The target is a metalloregulator ArsR/SmtB family transcription factor from Bacteroidota.

Target sequence: MAKKSSGNLAEGRKILRALNHKLRLKLIKYIDKNKGTFVKKMYKDLKLEQSVTSQHLRILREAGIVTTQREGKNIRYFIDYDRVKFIIKRVDDFLD

Starting nanobody, numbered sequentially along its chain: QVQLVESGGGSVQAGGSLRLSCAASGQISRGFTIGWFRQAPGKEREGVAALYRFIGNTYYADSVKGRFTVSLDNAKNTVYLQMNSLKPEDTALYYCAAVNGFGIDALSPRAYDYWGQGTQVTVSA

A model of the two together, with the target as the first chain:
Amino acid sequence: MAKKSSGNLAEGRKILRALNHKLRLKLIKYIDKNKGTFVKKMYKDLKLEQSVTSQHLRILREAGIVTTQREGKNIRYFIDYDRVKFIIKRVDDFLD
Amino acid sequence: QVQLVESGGGSVQAGGSLRLSCAASGQISRGFTIGWFRQAPGKEREGVAALYRFIGNTYYADSVKGRFTVSLDNAKNTVYLQMNSLKPEDTALYYCAAVNGFGIDALSPRAYDYWGQGTQVTVSA
Repeated sequence: MAKKSSGNLAEGRKILRALNHKLRLKLIKYIDKNKGTFVKKMYKDLKLEQSVTSQHLRILREAGIVTTQREGKNIRYFIDYDRVKFIIKRVDDFLD
Repeated sequence: QVQLVESGGGSVQAGGSLRLSCAASGQISRGFTIGWFRQAPGKEREGVAALYRFIGNTYYADSVKGRFTVSLDNAKNTVYLQMNSLKPEDTALYYCAAVNGFGIDALSPRAYDYWGQGTQVTVSA
């Protein structure tokens, strides 16, 4: 059973807000399709400014939707599939 | 606990179209991925298309990109596979499958927990 503390409710709202943006959904879909990727590939392929991309990735990381791994000078971004699954289940349980 | 019922199969000439339906019932949520798989006689089951309900991510095998489209009717818990420009090599038994969550292997049969019984699609030359 998921925790019901006030911290979990605030975290749930943060995740829902992070998902409520068309560009952030684009980034999530891109990272998922490429099985992890670098910021440069994202903003080049999606025709975005580097700073805009980095700002939205920070929002996704702070919400726990993406994680990072350092690979030399580069940082690879991944979807945290377990976290997304956990939060979506809690949203569904609440609505049902 | 999840039941999947496919429909819409049939026979069609090459170049034609069909729309398959997968009606899902039971303990299914927005966090599920629904996939379409197919198996031709003498071949292994292969992934065709999939859709993750909550975010709307879609996945396609290279052999069907541009011809097949997977879509969702949230109100009916039904996933559709629109198949256009059909070819004889698309002839197969088509299955609907479901799993809670999503990941890298959306087109792998091993990723899925629930399966329908299949609907036959036959494309003649």

All structures and binding outcomes here are computed, and none has been tested experimentally.

The first mutant makes three changes to the nanobody: R53K, I55V and F102V. In CDR2, Arg53 has no lasting contact and Ile55 rests against the target's Lys29, while Phe102 in CDR3 covers the target's Asp32 and Tyr81. Predicted affinity rises, making this the running best. Val55 meets the target's Ile28 and Lys29, adding a backbone hydrogen bond to the latter. Val102 only grazes Tyr81, and the binder's Tyr52 takes over Phe102's partners, perhaps using the vacated room.

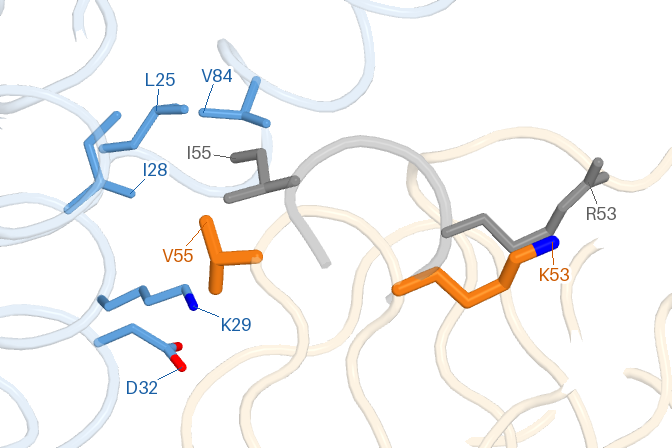
I55V and R53K near target Leu25, Ile28, Lys29 and Asp32, with old side chains gray, new ones orange and target residues blue. Only one of the repeated predictions is pictured each time, with dashes for its possible hydrogen bonds; a bond that most other predictions lack is treated as absent in the text.

Next come Y52V and Y59F. Tyr52 lies against the target's Asp32 and Tyr81, and Tyr59 hydrogen-bonds to Asp32. The pair is predicted to weaken binding and is dropped. Val52 loses touch with the target, and Phe59, lacking a hydroxyl, cannot make the hydrogen bond. Either loss could be responsible.

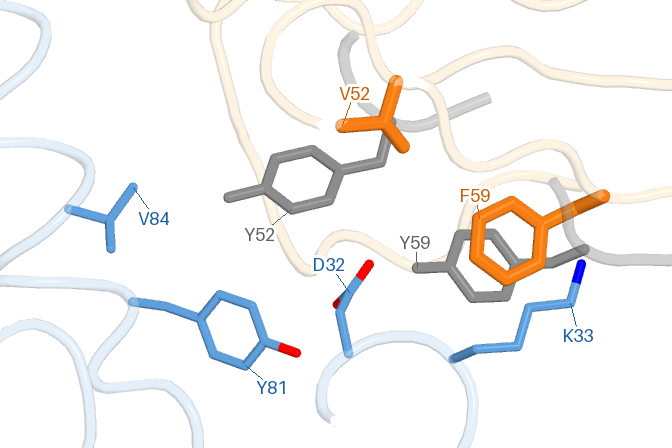
Y52V and Y59F with target Asp32, Lys33 and Tyr81.

Y52W revisits that tyrosine, together with F54L, which replaces a ring touching the target's Leu19, Val84 and Ile88. This mutant is predicted to stabilize the complex and becomes the running best. Trp52 spans the target's Ile28 and Asp32, while Leu54 and Val55 both meet its Leu25. Better hydrophobic packing along this helix may outweigh a lost salt bridge between binder Arg30 and target Asp92.

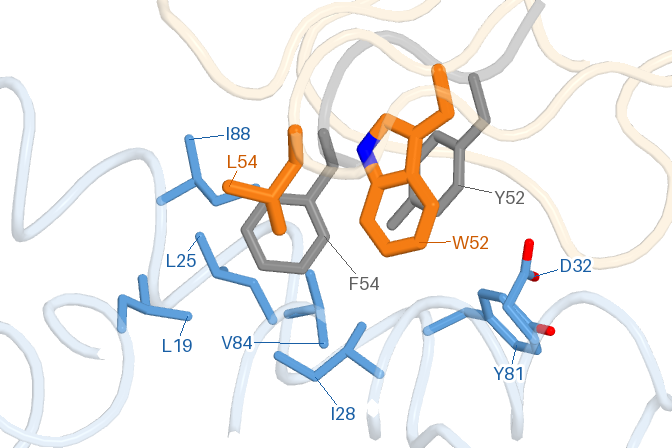
F54L and Y52W among target Leu19, Leu25, Ile28, Asp32 and Tyr81.

The next mutant combines V55M, T58M and G103N. Val55 nestles among the target's Leu25, Ile28 and Lys29, Thr58 makes no regular contact, and Gly103 brushes the target's Tyr81. Predicted affinity falls sharply, and the changes are discarded. No reliable binding arrangement emerges. Methionine may be too long for the valine's niche, though the other changes could also be at fault.

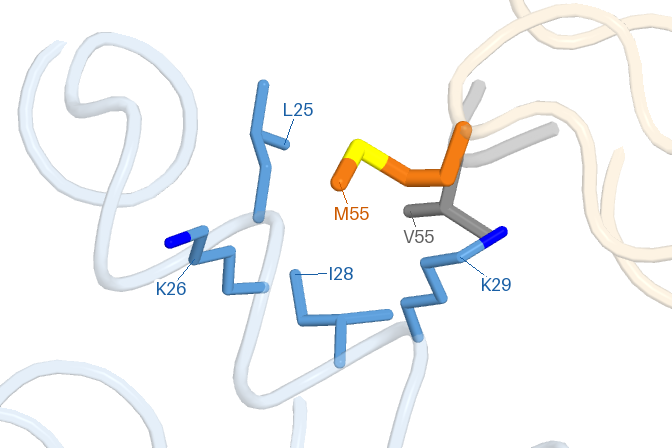
V55M overlaid on the earlier pose, beside target Leu25, Ile28 and Lys29.

A111K alters a CDR3 residue that stays clear of the target. Predicted affinity is higher, so the lysine joins the running best. It stays clear too, but the binder's Trp52 gains contact with target Tyr81, and its Asn100 with target Lys85. The effect seems indirect, and the contacts do not reveal its cause.

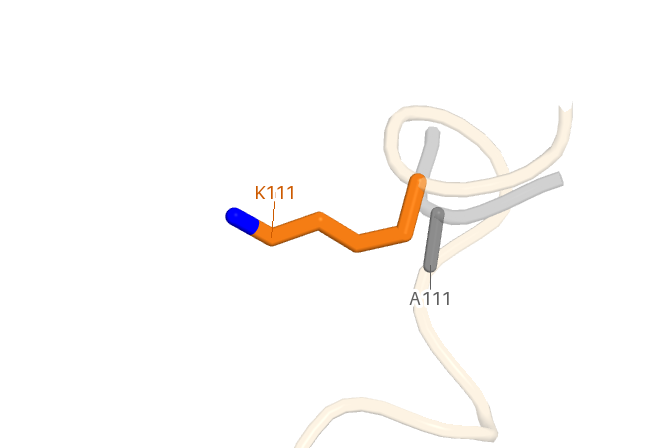
A111K, with no target residue close enough to draw.

S29D, G31L and Y59Q follow. In CDR1, Ser29 skims the target's Ile88 and Asp92, and Gly31 skims Ile88, while Tyr59 holds the target's Asp32. The set is predicted to destabilize the complex severely and is left behind. The nanobody docks differently, with Asp29 salt-bridged to target Lys29 and Leu31 against target Leu25 and Ile28. These contacts apparently cannot replace the earlier arrangement.

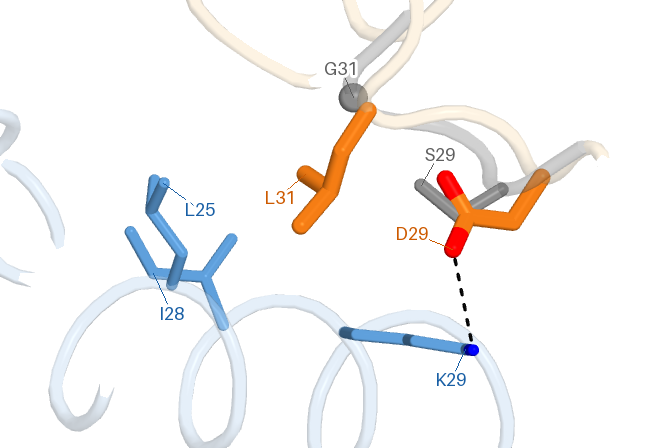
G31L and S29D near target Leu25, Ile28 and Lys29, with the old binder overlaid on the new pose.

Another mutant carries F32L, N100E and I104P. The binder's Phe32 is out of contact, Asn100 leans on the target's Lys85, and Ile104 lightly touches the target's Asp32, Lys35 and Tyr81. The combination is predicted to strengthen binding and becomes the running best. Leu32 remains out of contact, Pro104 settles against Tyr81, and the binder's Arg30 gains a hydrogen bond to target Asn20. Proline may stiffen CDR3, and Glu100 may suit its positive neighbor Lys85, although no salt bridge appears.

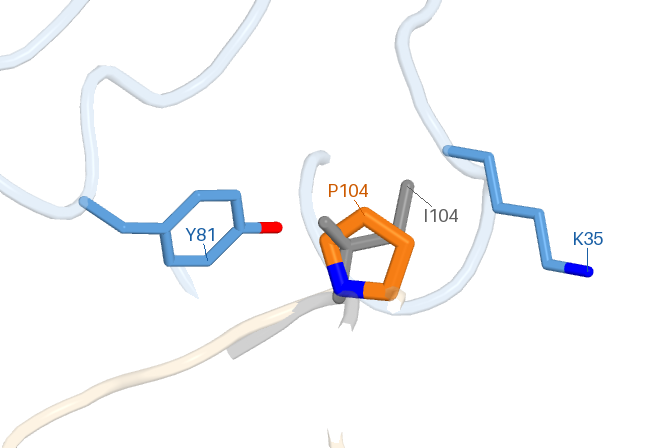
I104P with target Lys35 and Tyr81.

L54I, G56Q and P104T are tried together. Leu54 sits against the target's Leu25, Gly56 grazes its Lys29, and Pro104 rests on its Tyr81. Predicted affinity is much lower, and none is kept. Ile54 shifts to target Leu19 and Thr104 to target Lys35, while Gln56 adds little. Giving up the earlier hydrophobic pairings plausibly contributes.

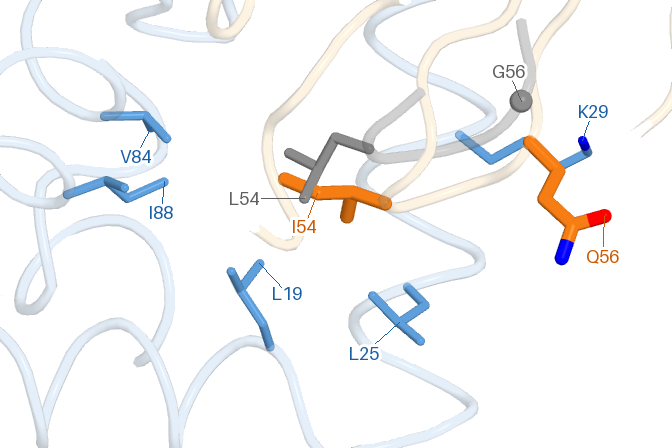
L54I and G56Q near target Leu19, Leu25 and Lys29.

G31E puts a side chain on the glycine that skims the target's Ile88. It is predicted to weaken binding greatly, so glycine stays. Glu31 reaches the target's Lys85 and Ile88, but the binder's Arg30 trades its hydrogen bonds with target Leu19 and Asn20 for a salt bridge to Asp92, and Trp52 leaves target Ile28. A local gain seems to disturb better contacts elsewhere.

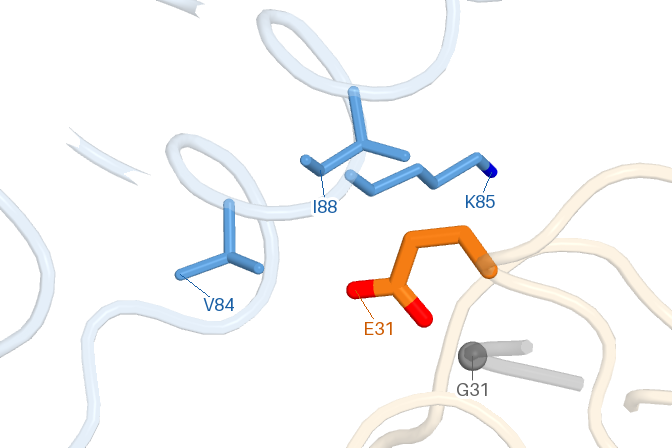
G31E beside target Val84, Lys85 and Ile88.

Next are R30G and T58N. Arg30 hydrogen-bonds to the target's Asn20 and Leu19 backbone and lies along its Ile88, whereas Thr58 has no regular partner. Predicted affinity drops steeply, and the running best stands. Neither new residue engages the target. Removing the arginine is the likelier cause, since its long stem and polar tip both served the interface.

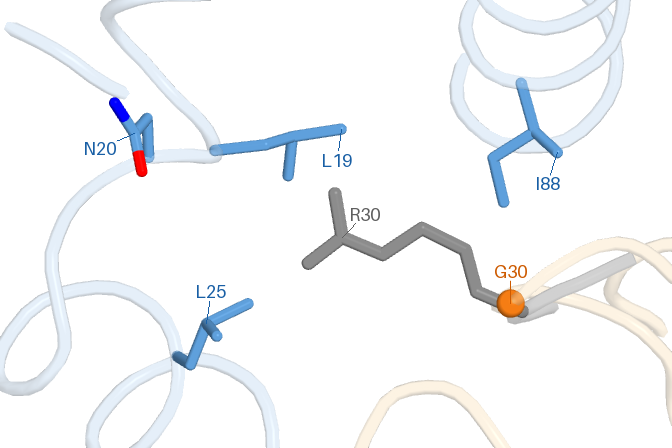
R30G with target Leu19, Asn20 and Ile88.

G31V tries a small, branched side chain at the glycine beside target Ile88. The change is predicted to destabilize the complex markedly and is rejected. Val31 finds no partner, and the binder's Arg30 leaves its contacts to lie near the target's like-charged Lys89. As with glutamate, the loop may need glycine's small size or backbone freedom to position the arginine.

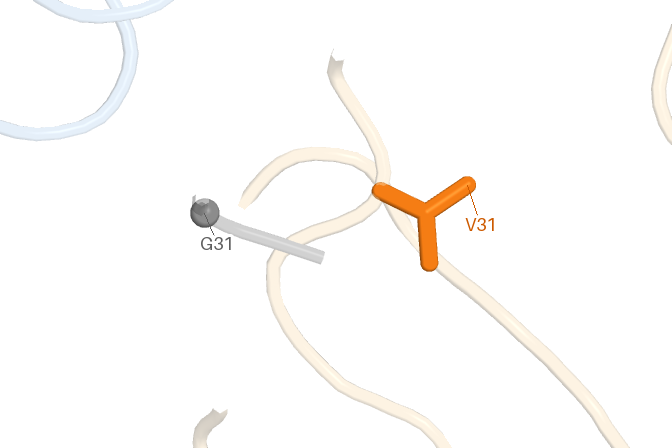
G31V, with the old binder overlaid on the new pose and no target residue close enough to draw.

E100P replaces the glutamate resting against the target's Lys85. Predicted affinity is lower, and Glu100 is retained. Pro100 touches the target's Lys85, Ile88 and Lys89, but Arg30 loses target Asn20 and Ile88, and Val55 loses target Leu25. The rigid ring may nudge the other loops out of place.

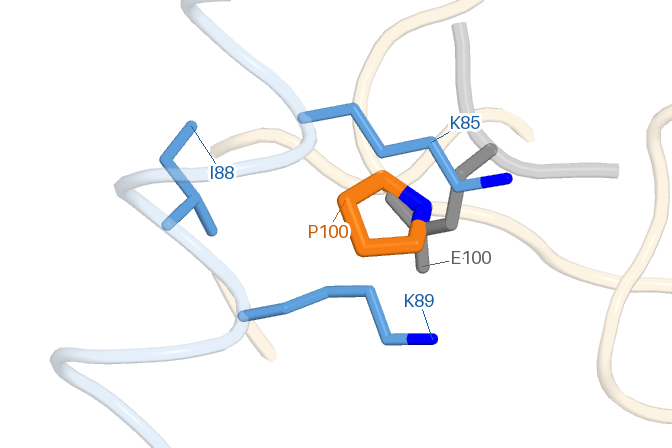
E100P with target Lys85, Ile88 and Lys89.

The following mutant has S29L, G31N and Y59D. Ser29 and Gly31 lie at the edge of the target's Ile88, and Tyr59 bonds to its Asp32. Predicted affinity falls a long way, so the set is abandoned. Asn31 meets Ile88, but Leu29 and Asp59 have no partners, and Arg30 again loses target Leu19 and Asn20. Besides the loss of glycine, an aspartate is probably a poor match for the acidic Asp32.

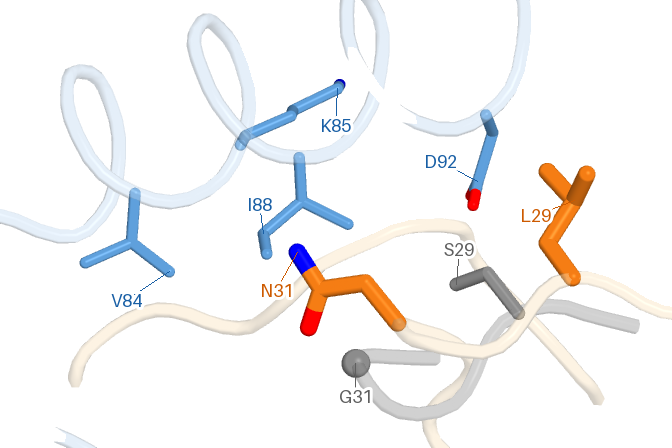
G31N and S29L near target Lys85, Ile88 and Asp92.

G56W, N57H and G103N come next. Gly56 brushes the target's Lys29, Gly103 brushes its Asp32 and Tyr81, and Asn57 hydrogen-bonds to Asp32 and to both the backbone and side chain of Lys29. The mutant is predicted to weaken binding substantially and is set aside. His57 keeps a hydrogen bond only to Asp32, Trp56 adds little, and Asn103 is out of contact. Histidine may be unable to match the amide's bonding geometry, though no change is isolated.

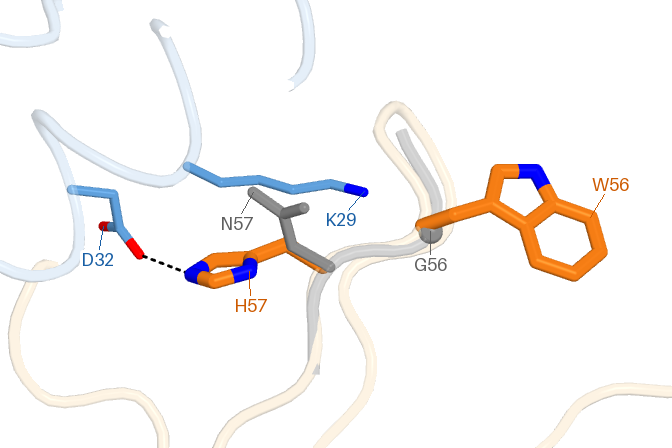
N57H and G56W at target Lys29 and Asp32, with the old binder overlaid on the new pose.

G101V, A106V and S108R all fall in CDR3, where Gly101 grazes the target's Tyr81 and the other two make no lasting contact. Predicted affinity is essentially unchanged, and the running best stays. Val101 fits against the target's Tyr81 and Lys85, while Val106 and Arg108 remain unengaged. These positions appear tolerant, with no net reward for the added contact.

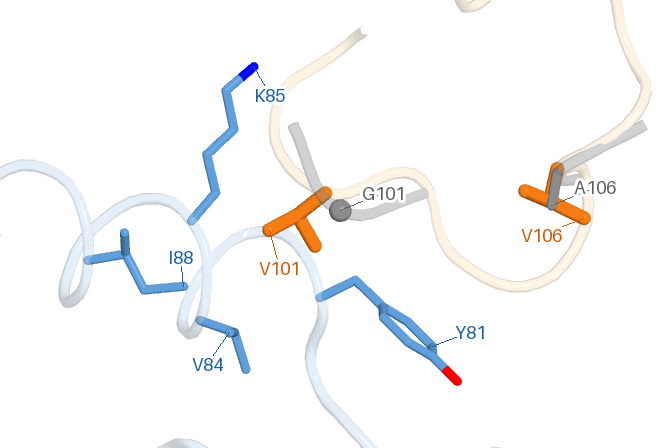
G101V and A106V with target Tyr81, Val84 and Lys85.

V55I restores the starting residue where valine meets the target's Leu25, Ile28 and Lys29. It is predicted to destabilize the complex, so valine remains. Ile55 keeps the same partners, but Trp52 loses target Ile28 and Arg30 moves from target Leu19 and Asn20 to Asp92. One extra carbon may be enough to shift the fit, consistent with the earlier methionine mutant.

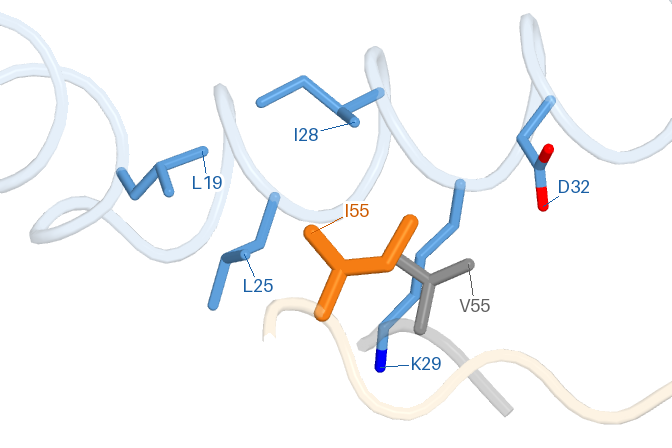
V55I among target Leu25, Ile28 and Lys29.

N57D and P104V replace the asparagine bonded to the target's Lys29 and Asp32 and the proline against its Tyr81. Predicted affinity is far lower, and neither change is adopted. The model finds no dependable pose. Aspartate lacks the amide's hydrogen-bond donor and would face the like-charged Asp32, although losing the proline may also matter.

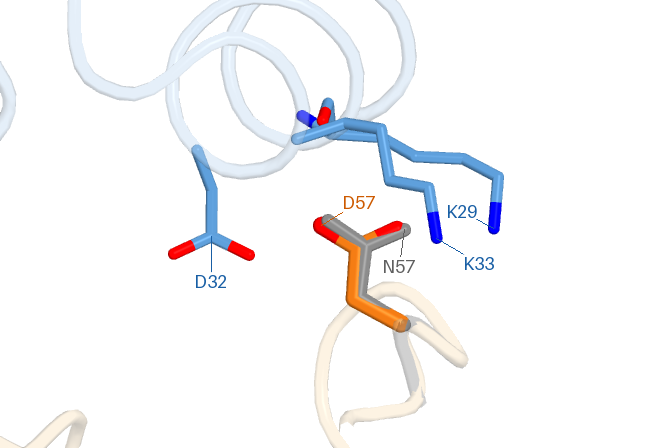
N57D overlaid on the earlier pose, near target Lys29, Asp32 and Lys33.

The best design overall is the one completed by F32L, N100E and I104P, and it also carries Y52W, R53K, F54L, I55V, F102V and A111K. Its modelled interface is confident, and its predicted affinity is much higher than the starting nanobody's.

Final sequence: QVQLVESGGGSVQAGGSLRLSCAASGQISRGLTIGWFRQAPGKEREGVAALWKLVGNTYYADSVKGRFTVSLDNAKNTVYLQMNSLKPEDTALYYCAAVEGVGPDALSPRKYDYWGQGTQVTVSA

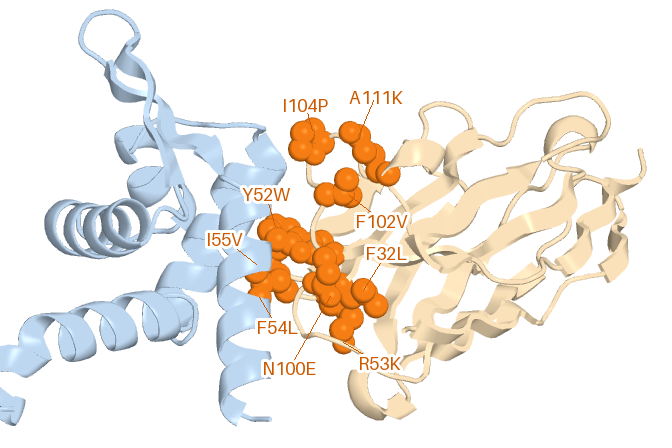
The final complex, with the target pale blue, the binder pale orange and side chains that differ from the start as orange spheres.

The predictions favor a binder whose CDR2 fits closely along the target helix from Leu25 to Asp32. That means a large aromatic at position 52, leucine at 54 and compact valine at 55, with neutral hydrogen-bond donors, Asn57 and Tyr59, facing target Asp32. In CDR1, they favor Arg30 reaching the target's Leu19 and Asn20, with glycine beside it. In CDR3, they favor Glu100 near target Lys85 and Pro104 against target Tyr81. Several of these preferences rest on combined changes and are therefore tentative.

The predictions argue against any side chain at binder position 31, extra bulk at 55, proline at 100 and, less certainly, acidic residues facing target Asp32. New contacts, even salt bridges, tend not to pay when they come at the expense of Arg30's hydrogen bonds or the CDR2 packing.